# Side-chain preferences of a nanobody against a RimI-like acetylase

The target was the ribosomal protein S18 acetylase RimI-like enzyme from Bacteroidota.

Target sequence: MNIRKATPDDIIPLSVLFDAYRVFYKKKSDPEAAQNFLKERITQNDSEILVCETAEGILVGFTQLYPLFSSRRMQKLWLLNDLFVDQEYRGQGLSIQLIDRAKQLVGDTNACGMYLETEKSNFIGNALYPRAGFTHNANSNFYEWNASNY

Starting nanobody, numbered sequentially along the chain: QVQLVESGGGLVQAGGSLRLSCAASGRTFRFAAMGWFRQAPGKEREFVAAILSRSGKTYYADSVKGRFTISRDNAKNTVYLQMNSLKPEDTAVYYCAAGFVSMYPSLESLYTYWGQGTQVTVSS

Computed backbone of the complex, before any changes:
């Protein structure tokens, strides 16, 4: 397995993997929209995408991080927004390897850390993230406002 | 660039057999899955069978289980569909497809490259 930054040459296979990720979470498959979304992220440089690549050149996992800032620390921060591994390749520690590579990105960018949010019902993720060194933040509330209700 | 070429279609009587082939060429050697879909006149294209590159695991539509067998020859970069006990309702254009993910092998939107199709006609 090779864990590396995505390049523009990855867009087609990555967009299919990203769409499969969305279908896994019960969204309608739309690989063209996935491709346009990812191309825009790369073109505008508003995310960092890390991929797992097999020796055969097949992309089997990815994580996408969005840049943020902590105003209180006056430092860069990363949101680990997406983490996914193809089910054929699960059970090999690839999620941990992707997270470890994302920790390297935090260091390389002099960021103060990274955080994520996940549903309480995500039992796999909620078991994974503590093993990967994340600490559960019980002292904060998460609030949403949805424009579609307005 | 990727090119998929189907062959082996034709006219056959009900109860007969055909073997379809799909040869992949170009820079195509790194697909996670290959499969077959079919489209009868006036109908939506439907899943028939798929094979995963790593595990060799196969998937079949319920309508073809036990009658059709998908296989792969890695040396020739070719996927086959052996169709036995053919029925008139198997009449369709059969398309080979290749995709970059192993998941949801029946979901046609996850297949990136498609062949031009080969006609299979089963007469009663």
């Amino acid at each position: 397995m090779n864990i590396r930054k995505a390049t523009p040459d990855d867009i087609i296979p990555l967009s299919v993997l990203f769409d499969a990720y969305r279908v896994f979470y019960k969204k309608k498959s739309d690989p063209e929209a996935a491709q346009n979304f990812l191309k825009e992220r790369i073109t505008q440089n508003d995310s960092e995408i890390l991929v797992c690549e097999t020796a055969e050149g097949i992309l089997v996992g990815f994580t996408q991080l969005y840049p943020l800032f902590s105003s209180r620390r006056m430092q860069k921060l990363w949101l680990l927004n997406d983490l996914f591994v193809d089910q054929e390749y699960r059970g090999q520690g690839l999620s941990i390897q992707l997270i470890d590579r994302a920790k390297q990105l935090v260091g390389d960018t002099n960021a103060c850390g990274m955080y994520l949010e996940t549903e309480k019902s995500n039992f796999i993720g909620n078991a994974l993230y503590p093993r990967a060194g994340f600490t559960h933040n019980a002292n904060s509330n998460f609030y949403e406002w949805n424009a579609s209700n307005y | 660039q990727v090119q998929l070429v189907e062959s082996g279609g034709g006219l056959v009587q009900a109860g007969g057999s055909l073997r379809l082939s799909c040869a992949a060429s170009g820079r195509t050697f790194r697909f996670a899955a290959m499969g077959w879909f079919r489209q009868a006149p006036g109908k939506e294209r439907e899943f028939v069978a798929a094979i995963l590159s790593r595990s060799g695991k196969t998937y079949y539509a319920d309508s073809v289980k036990g009658r059709f067998t998908i296989s792969r020859d890695n040396a020739k970069n070719t996927v086959y569909l052996q169709m036995n006990s053919l029925k008139p309702e198997d009449t369709a254009v059969y398309y080979c497809a290749a995709g970059f993910v192993s998941m949801y092998p029946s979901l046609e939107s996850l297949y990136t490259y498609w062949g031009q199709g080969t006609q299979v006609t089963v007469s009663s």

All structures and outcomes described here are model predictions rather than experimental measurements.

## The CDR2 and CDR3 contacts

With R54→S/M103→K, predicted binding came out far weaker than for the starting design. In CDR2, R54 had hydrogen-bonded to the backbone of target E88 and rested against Y89, while M103 in CDR3 had lain against target F84, D86 and Q87. The candidate could not be placed reliably on the target. Serine may have been too short, or lysine's charge unsuited to the methionine site, but the two effects could not be separated.

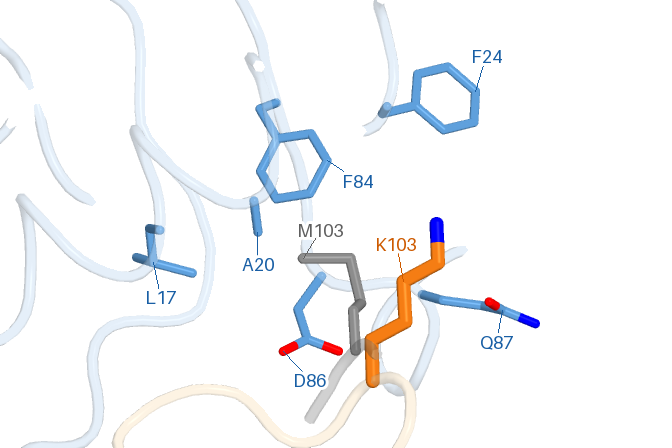
M103→K, with the old side chain in gray, the new one in orange and target residues including F84, D86 and Q87 in blue. The close-ups each come from a single predicted structure, whose polar contacts are dashed; only those that persist from model to model count as bonds in the text.

The predicted outcome for Y104→F/L107→H, relative to the starting design, was a large loss. Both CDR3 residues had touched V23 on a target helix, and Y104 had also hydrogen-bonded to the backbone of F24. The mutations removed a hydroxyl and put a polar ring beside a nonpolar valine. No credible complex emerged, and this pair alone could not show which change mattered.

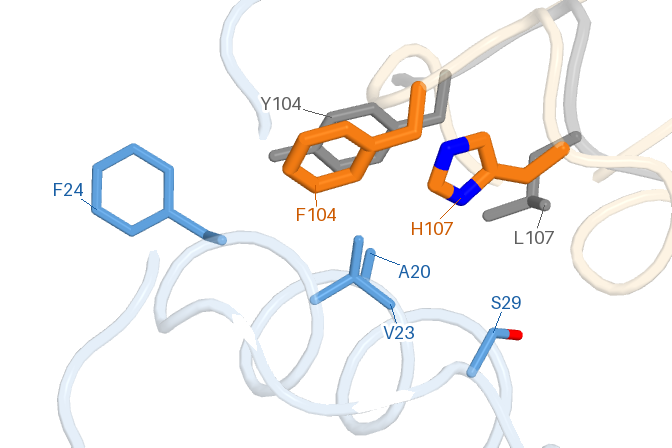
Y104→F/L107→H near target A20, V23, F24 and S29.

With S55→E/V101→A in place, the target was predicted to be engaged far worse than by the running best, still the starting design. S55 in CDR2 had hydrogen-bonded to target E88, and V101 in CDR3 had sat against helical V16, L17 and A20. The binding mode became uncertain. Repulsion between glutamates and the loss of nonpolar surface were both plausible causes.

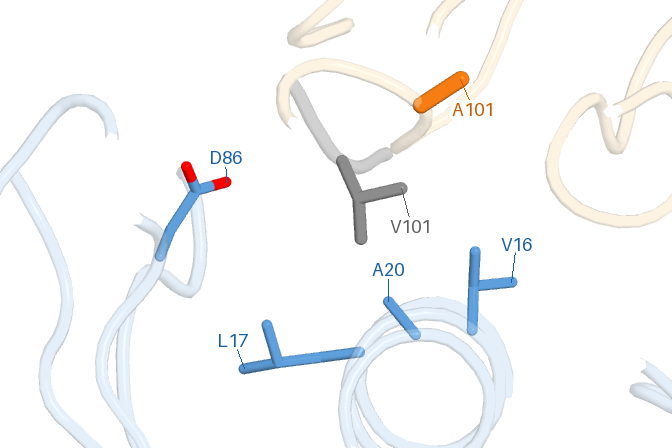
V101→A, laid onto the earlier design's pose, with target V16, L17, A20 and D86.

## CDR3 along the V16–F24 helix

Y104→A/S109→T appeared in the predictions to impair binding severely. Alanine removed the ring that had met target V23 and F24. Threonine added a methyl group where S109 had hydrogen-bonded to target S29 and touched P31. No dependable pose was found, and although losing the ring was the larger chemical change, neither mutation was isolated.

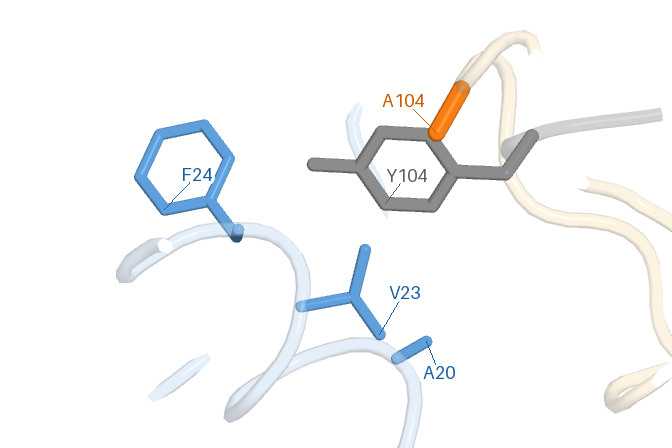
Y104→A, laid onto the earlier design's pose, beside target A20, V23 and F24.

As modelled, L107→I was a large loss for binding. Leucine had rested on target V23, whereas its isomer gave no convincing complex. Isoleucine is similarly hydrophobic but branches closer to the backbone, which suggested that shape mattered here as well as nonpolar character.

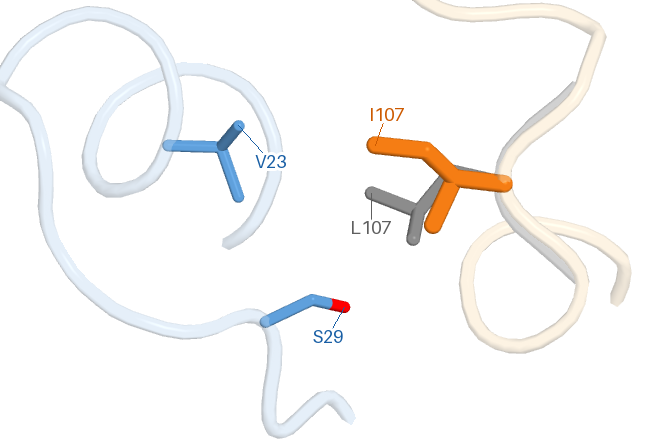
L107→I beside target V23 and S29.

With V101→F, computed binding came out far weaker than for the running best. Valine's fit against target V16, L17 and A20 gave way to an unresolved binding mode. The helix face probably had too little room for an aromatic ring, however well its chemistry matched.

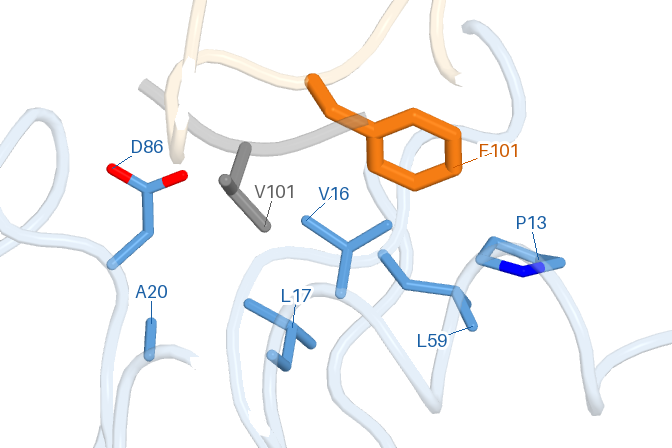
V101→F among target P13, V16, L17, A20 and D86.

The predicted outcome for L107→M was about level with the running best, and leucine was retained. Methionine kept the contact with target V23. Like leucine, and unlike isoleucine, it is nonpolar without branching at the β-carbon, which may explain why it was tolerated.

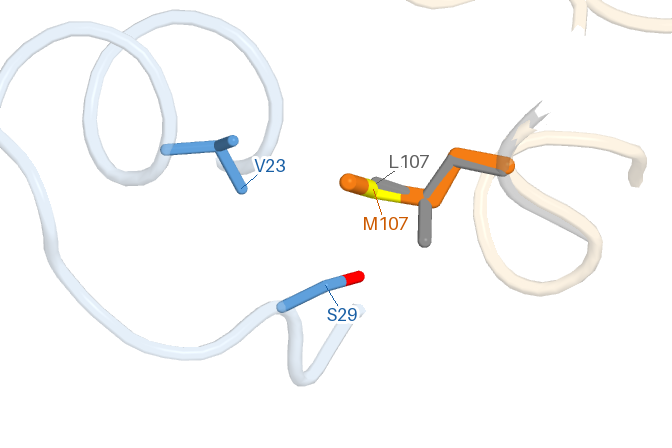
L107→M beside target V23 and S29.

With Y104→F alone, the target was predicted to be engaged better, and this candidate became the running best. The hydrogen bond to the backbone of target F24 was lost, but the ring now lay against A20 and F24 as well as V23. Nonpolar contact seemed to be worth more here than the hydroxyl. The result also pointed to L107→H as the likely source of the earlier paired loss.

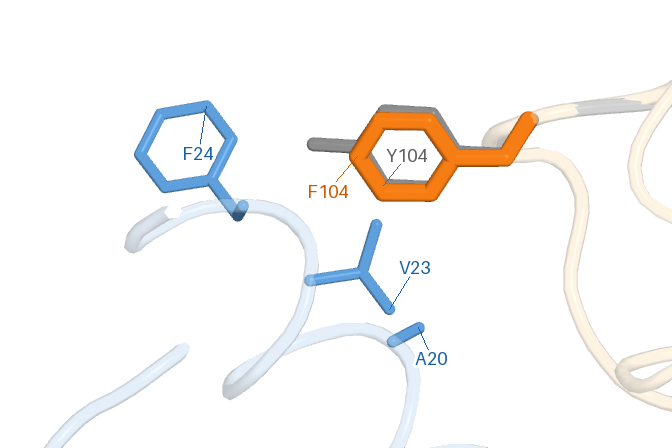
Y104→F against target A20, V23 and F24.

L107→N appeared to impair modelled binding severely relative to the new running best. Leucine's contact with target V23 was replaced by no trustworthy arrangement. Asparagine is near leucine in size, but its amide makes a poor partner for valine. Together, the variants at 107 suggested a need for a nonpolar side chain that is slender near the backbone.

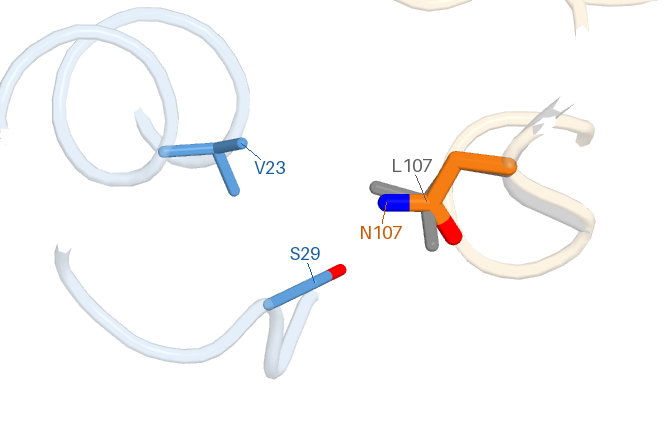
L107→N beside target V23 and S29.

On the predictions, F100→L/L110→G was a large loss for binding. These CDR3 residues had covered adjoining stretches of helix, F100 meeting target I12, P13 and V16, and L110 meeting V16, D19 and A20. The candidate could not be positioned with confidence. Both mutations reduced nonpolar surface, and glycine may also have loosened the loop, so neither could be singled out.

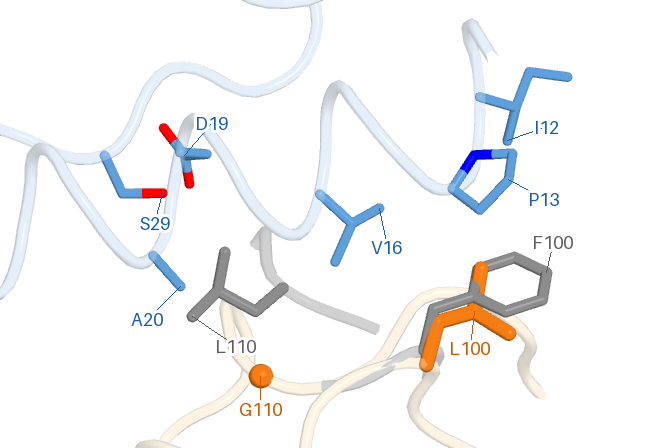
F100→L/L110→G with target I12, P13, V16, D19 and A20.

## The CDR1 and CDR2 edges

With F29→S in the binder's CDR1, predicted binding came out about equal to the running best, which was kept. Phenylalanine had made no consistent contact, and serine only grazed target E56 and I58. The position seemed to contribute little to the interface.

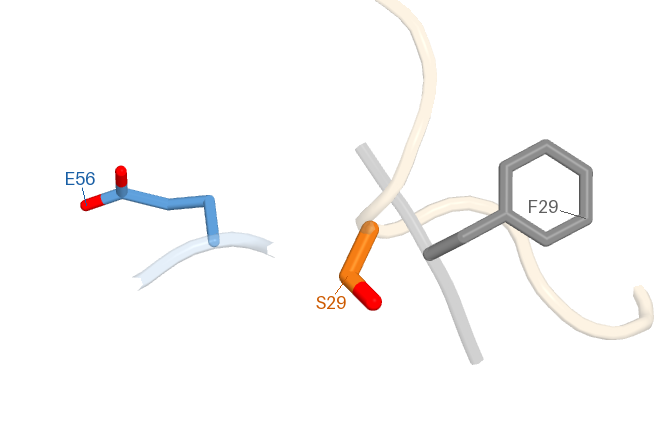
Binder F29→S near target E56.

The predicted outcome for L52→K in CDR2 was a loss against the running best. Lysine kept leucine's contact with target E88 and added a salt bridge to it. In CDR3, however, S102 lost its backbone hydrogen bond to target D86 and its contact with E88, and M103 no longer touched Q87. The new charge pair apparently came at the expense of the neighbouring loop's fit.

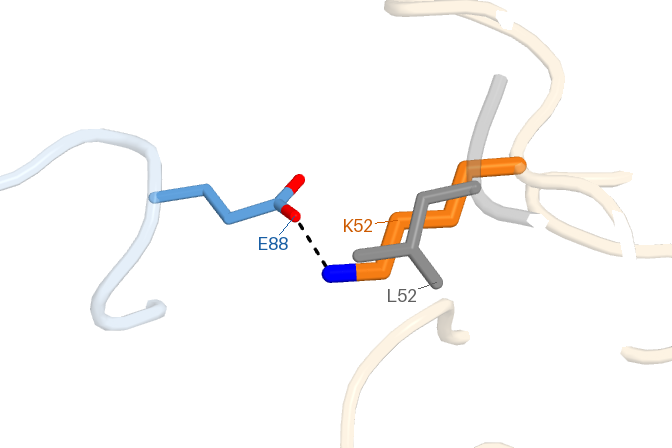
L52→K beside target E88.

## The helical face and the D86–R90 loop

With the CDR3 mutations V101→H/T112→I in place, the target was predicted to be engaged far worse than by the running best. V101 had fitted against target V16, L17 and A20, whereas T112 had only brushed I12 and V16. No reliable complex was obtained. A bulky, polar histidine was the likelier cause, given the result with phenylalanine at 101, although T112→I was never examined alone.

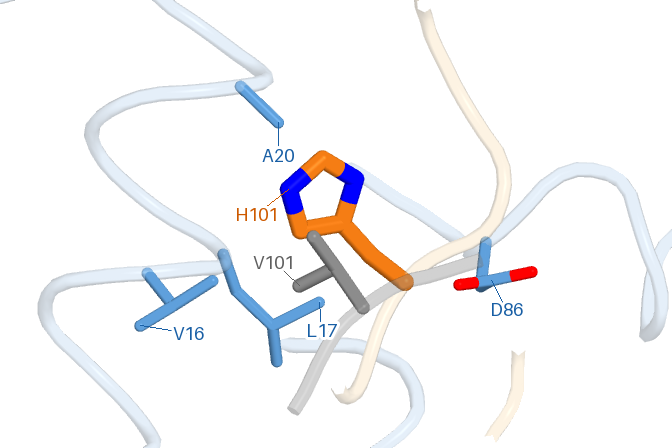
V101→H among target V16, L17, A20 and D86.

F100→A/S109→Y appeared in the model to impair binding severely. Alanine stripped away the ring that had covered target I12, P13 and V16, while tyrosine put a large ring where serine had bonded to target S29 beside P31. The pose was again indeterminate. Lost contact at one site or crowding at the other could have accounted for this.

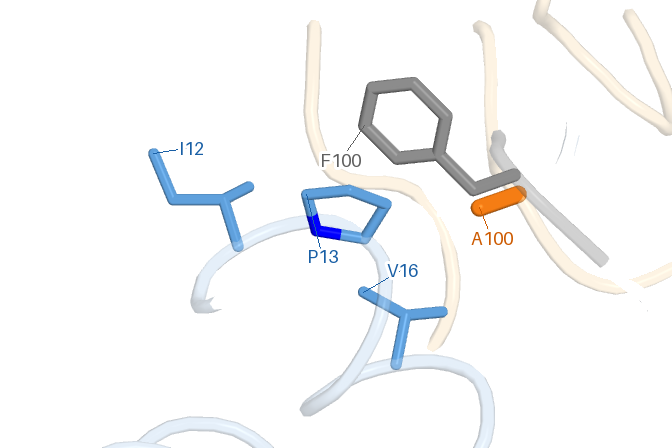
F100→A, laid onto the earlier design's pose, with target I12, P13 and V16.

As computed, F29→S/M103→Q was a gain for binding, and both mutations joined Y104→F in the running best. Binder S29 made no steady contact, and the same mutation had been neutral alone, so the gain probably came from position 103. Methionine had touched target F24, F84, D86 and Q87. Glutamine stayed against F84 and Q87 and added hydrogen bonds to the Q87 backbone and to R90, its amide apparently satisfying polar groups that methionine could not. Binder S102 also gained hydrogen bonds to target D86 and Q87, although V101 lost touch with L17.

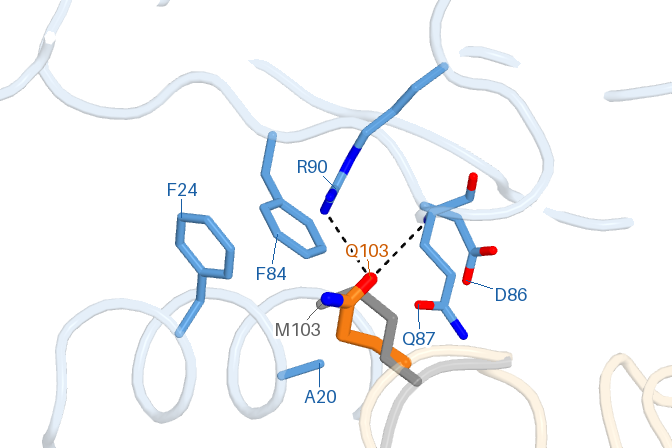
M103→Q with target F24, F84, D86, Q87 and R90.

With R30→N/L52→R, predicted binding came out far weaker than for the running best. R30 in CDR1 had lain against target E56 and I58, and L52 against E88. No well-defined complex remained. The loss was consistent with the earlier cost of a long, positive side chain at 52, but shortening and neutralising R30 may also have contributed.

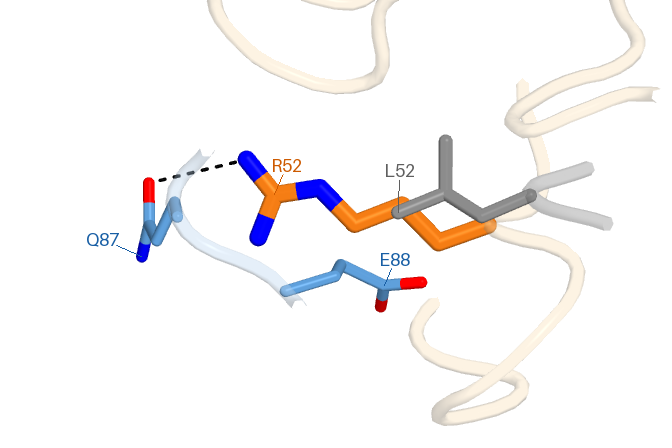
L52→R near target Q87 and E88.

The predicted outcome for G99→S/Q103→E, both in CDR3, was a gain, and the candidate became the running best. Glutamate kept glutamine's contacts with target F84 and Q87, including the backbone hydrogen bond, reached A20 and formed a salt bridge with R90. This pairing plausibly outweighed the nearby negative charge of target D86, and R90 might likewise have disfavoured the earlier lysine at 103. S99 lightly touched target V16, where glycine had made no regular contact. Elsewhere, binder V101 regained target L17 and R54 settled against E88. The salt bridge offered an attractive explanation, but the credit could not be divided between the mutations.

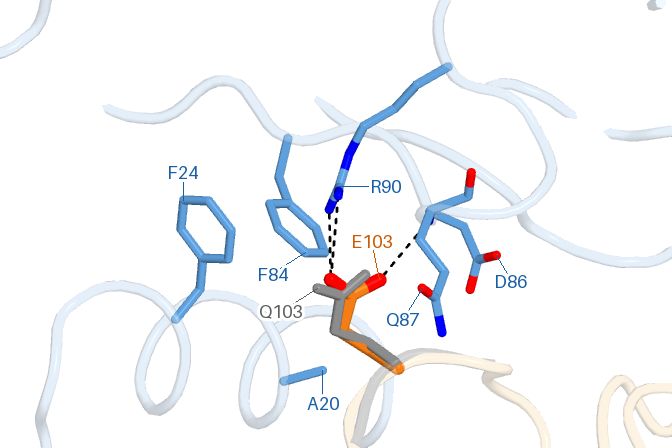
Q103→E with target A20, F84, D86, Q87 and R90.

## The assembled interface

The best design overall carried F29→S/G99→S/M103→E/Y104→F. It was predicted to bind far better than the starting nanobody, with a confidently modelled interface.

Final sequence: QVQLVESGGGLVQAGGSLRLSCAASGRTSRFAAMGWFRQAPGKEREFVAAILSRSGKTYYADSVKGRFTISRDNAKNTVYLQMNSLKPEDTAVYYCAASFVSEFPSLESLYTYWGQGTQVTVSS

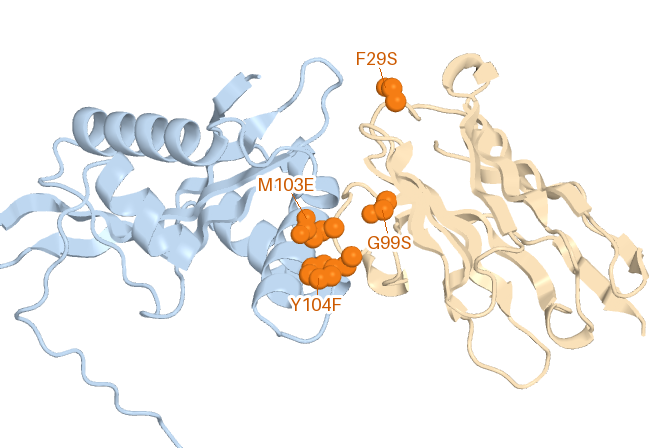
The final complex, with the target in pale blue, the binder in pale orange and the side chains that differ from the start as orange spheres.

The predictions favoured a binder that covered the target's helical surface from I12 to F24 with well-fitted nonpolar CDR3 side chains. These were a compact valine at 101, phenylalanine in preference to tyrosine at 104, and leucine or methionine at 107. F100 and L110 completed that surface, and S109 bonded to target S29, although these positions were changed only in pairs.

At the target's D86–R90 loop, the predictions favoured polar partners. Glutamine or glutamate at binder position 103 reached the Q87 backbone and R90, with glutamate present in the best design. Binder S102 bonded to target D86 and Q87, while L52, R54 and S55 gathered around E88.

The changes to avoid, on these predictions, were rings at 101, polar or β-branched residues at 107, and positive charge at 52, even when it formed a salt bridge. Shrinking 100, 101, 104 or 110 and adding lysine at 103 also accompanied large predicted losses, though always alongside another mutation.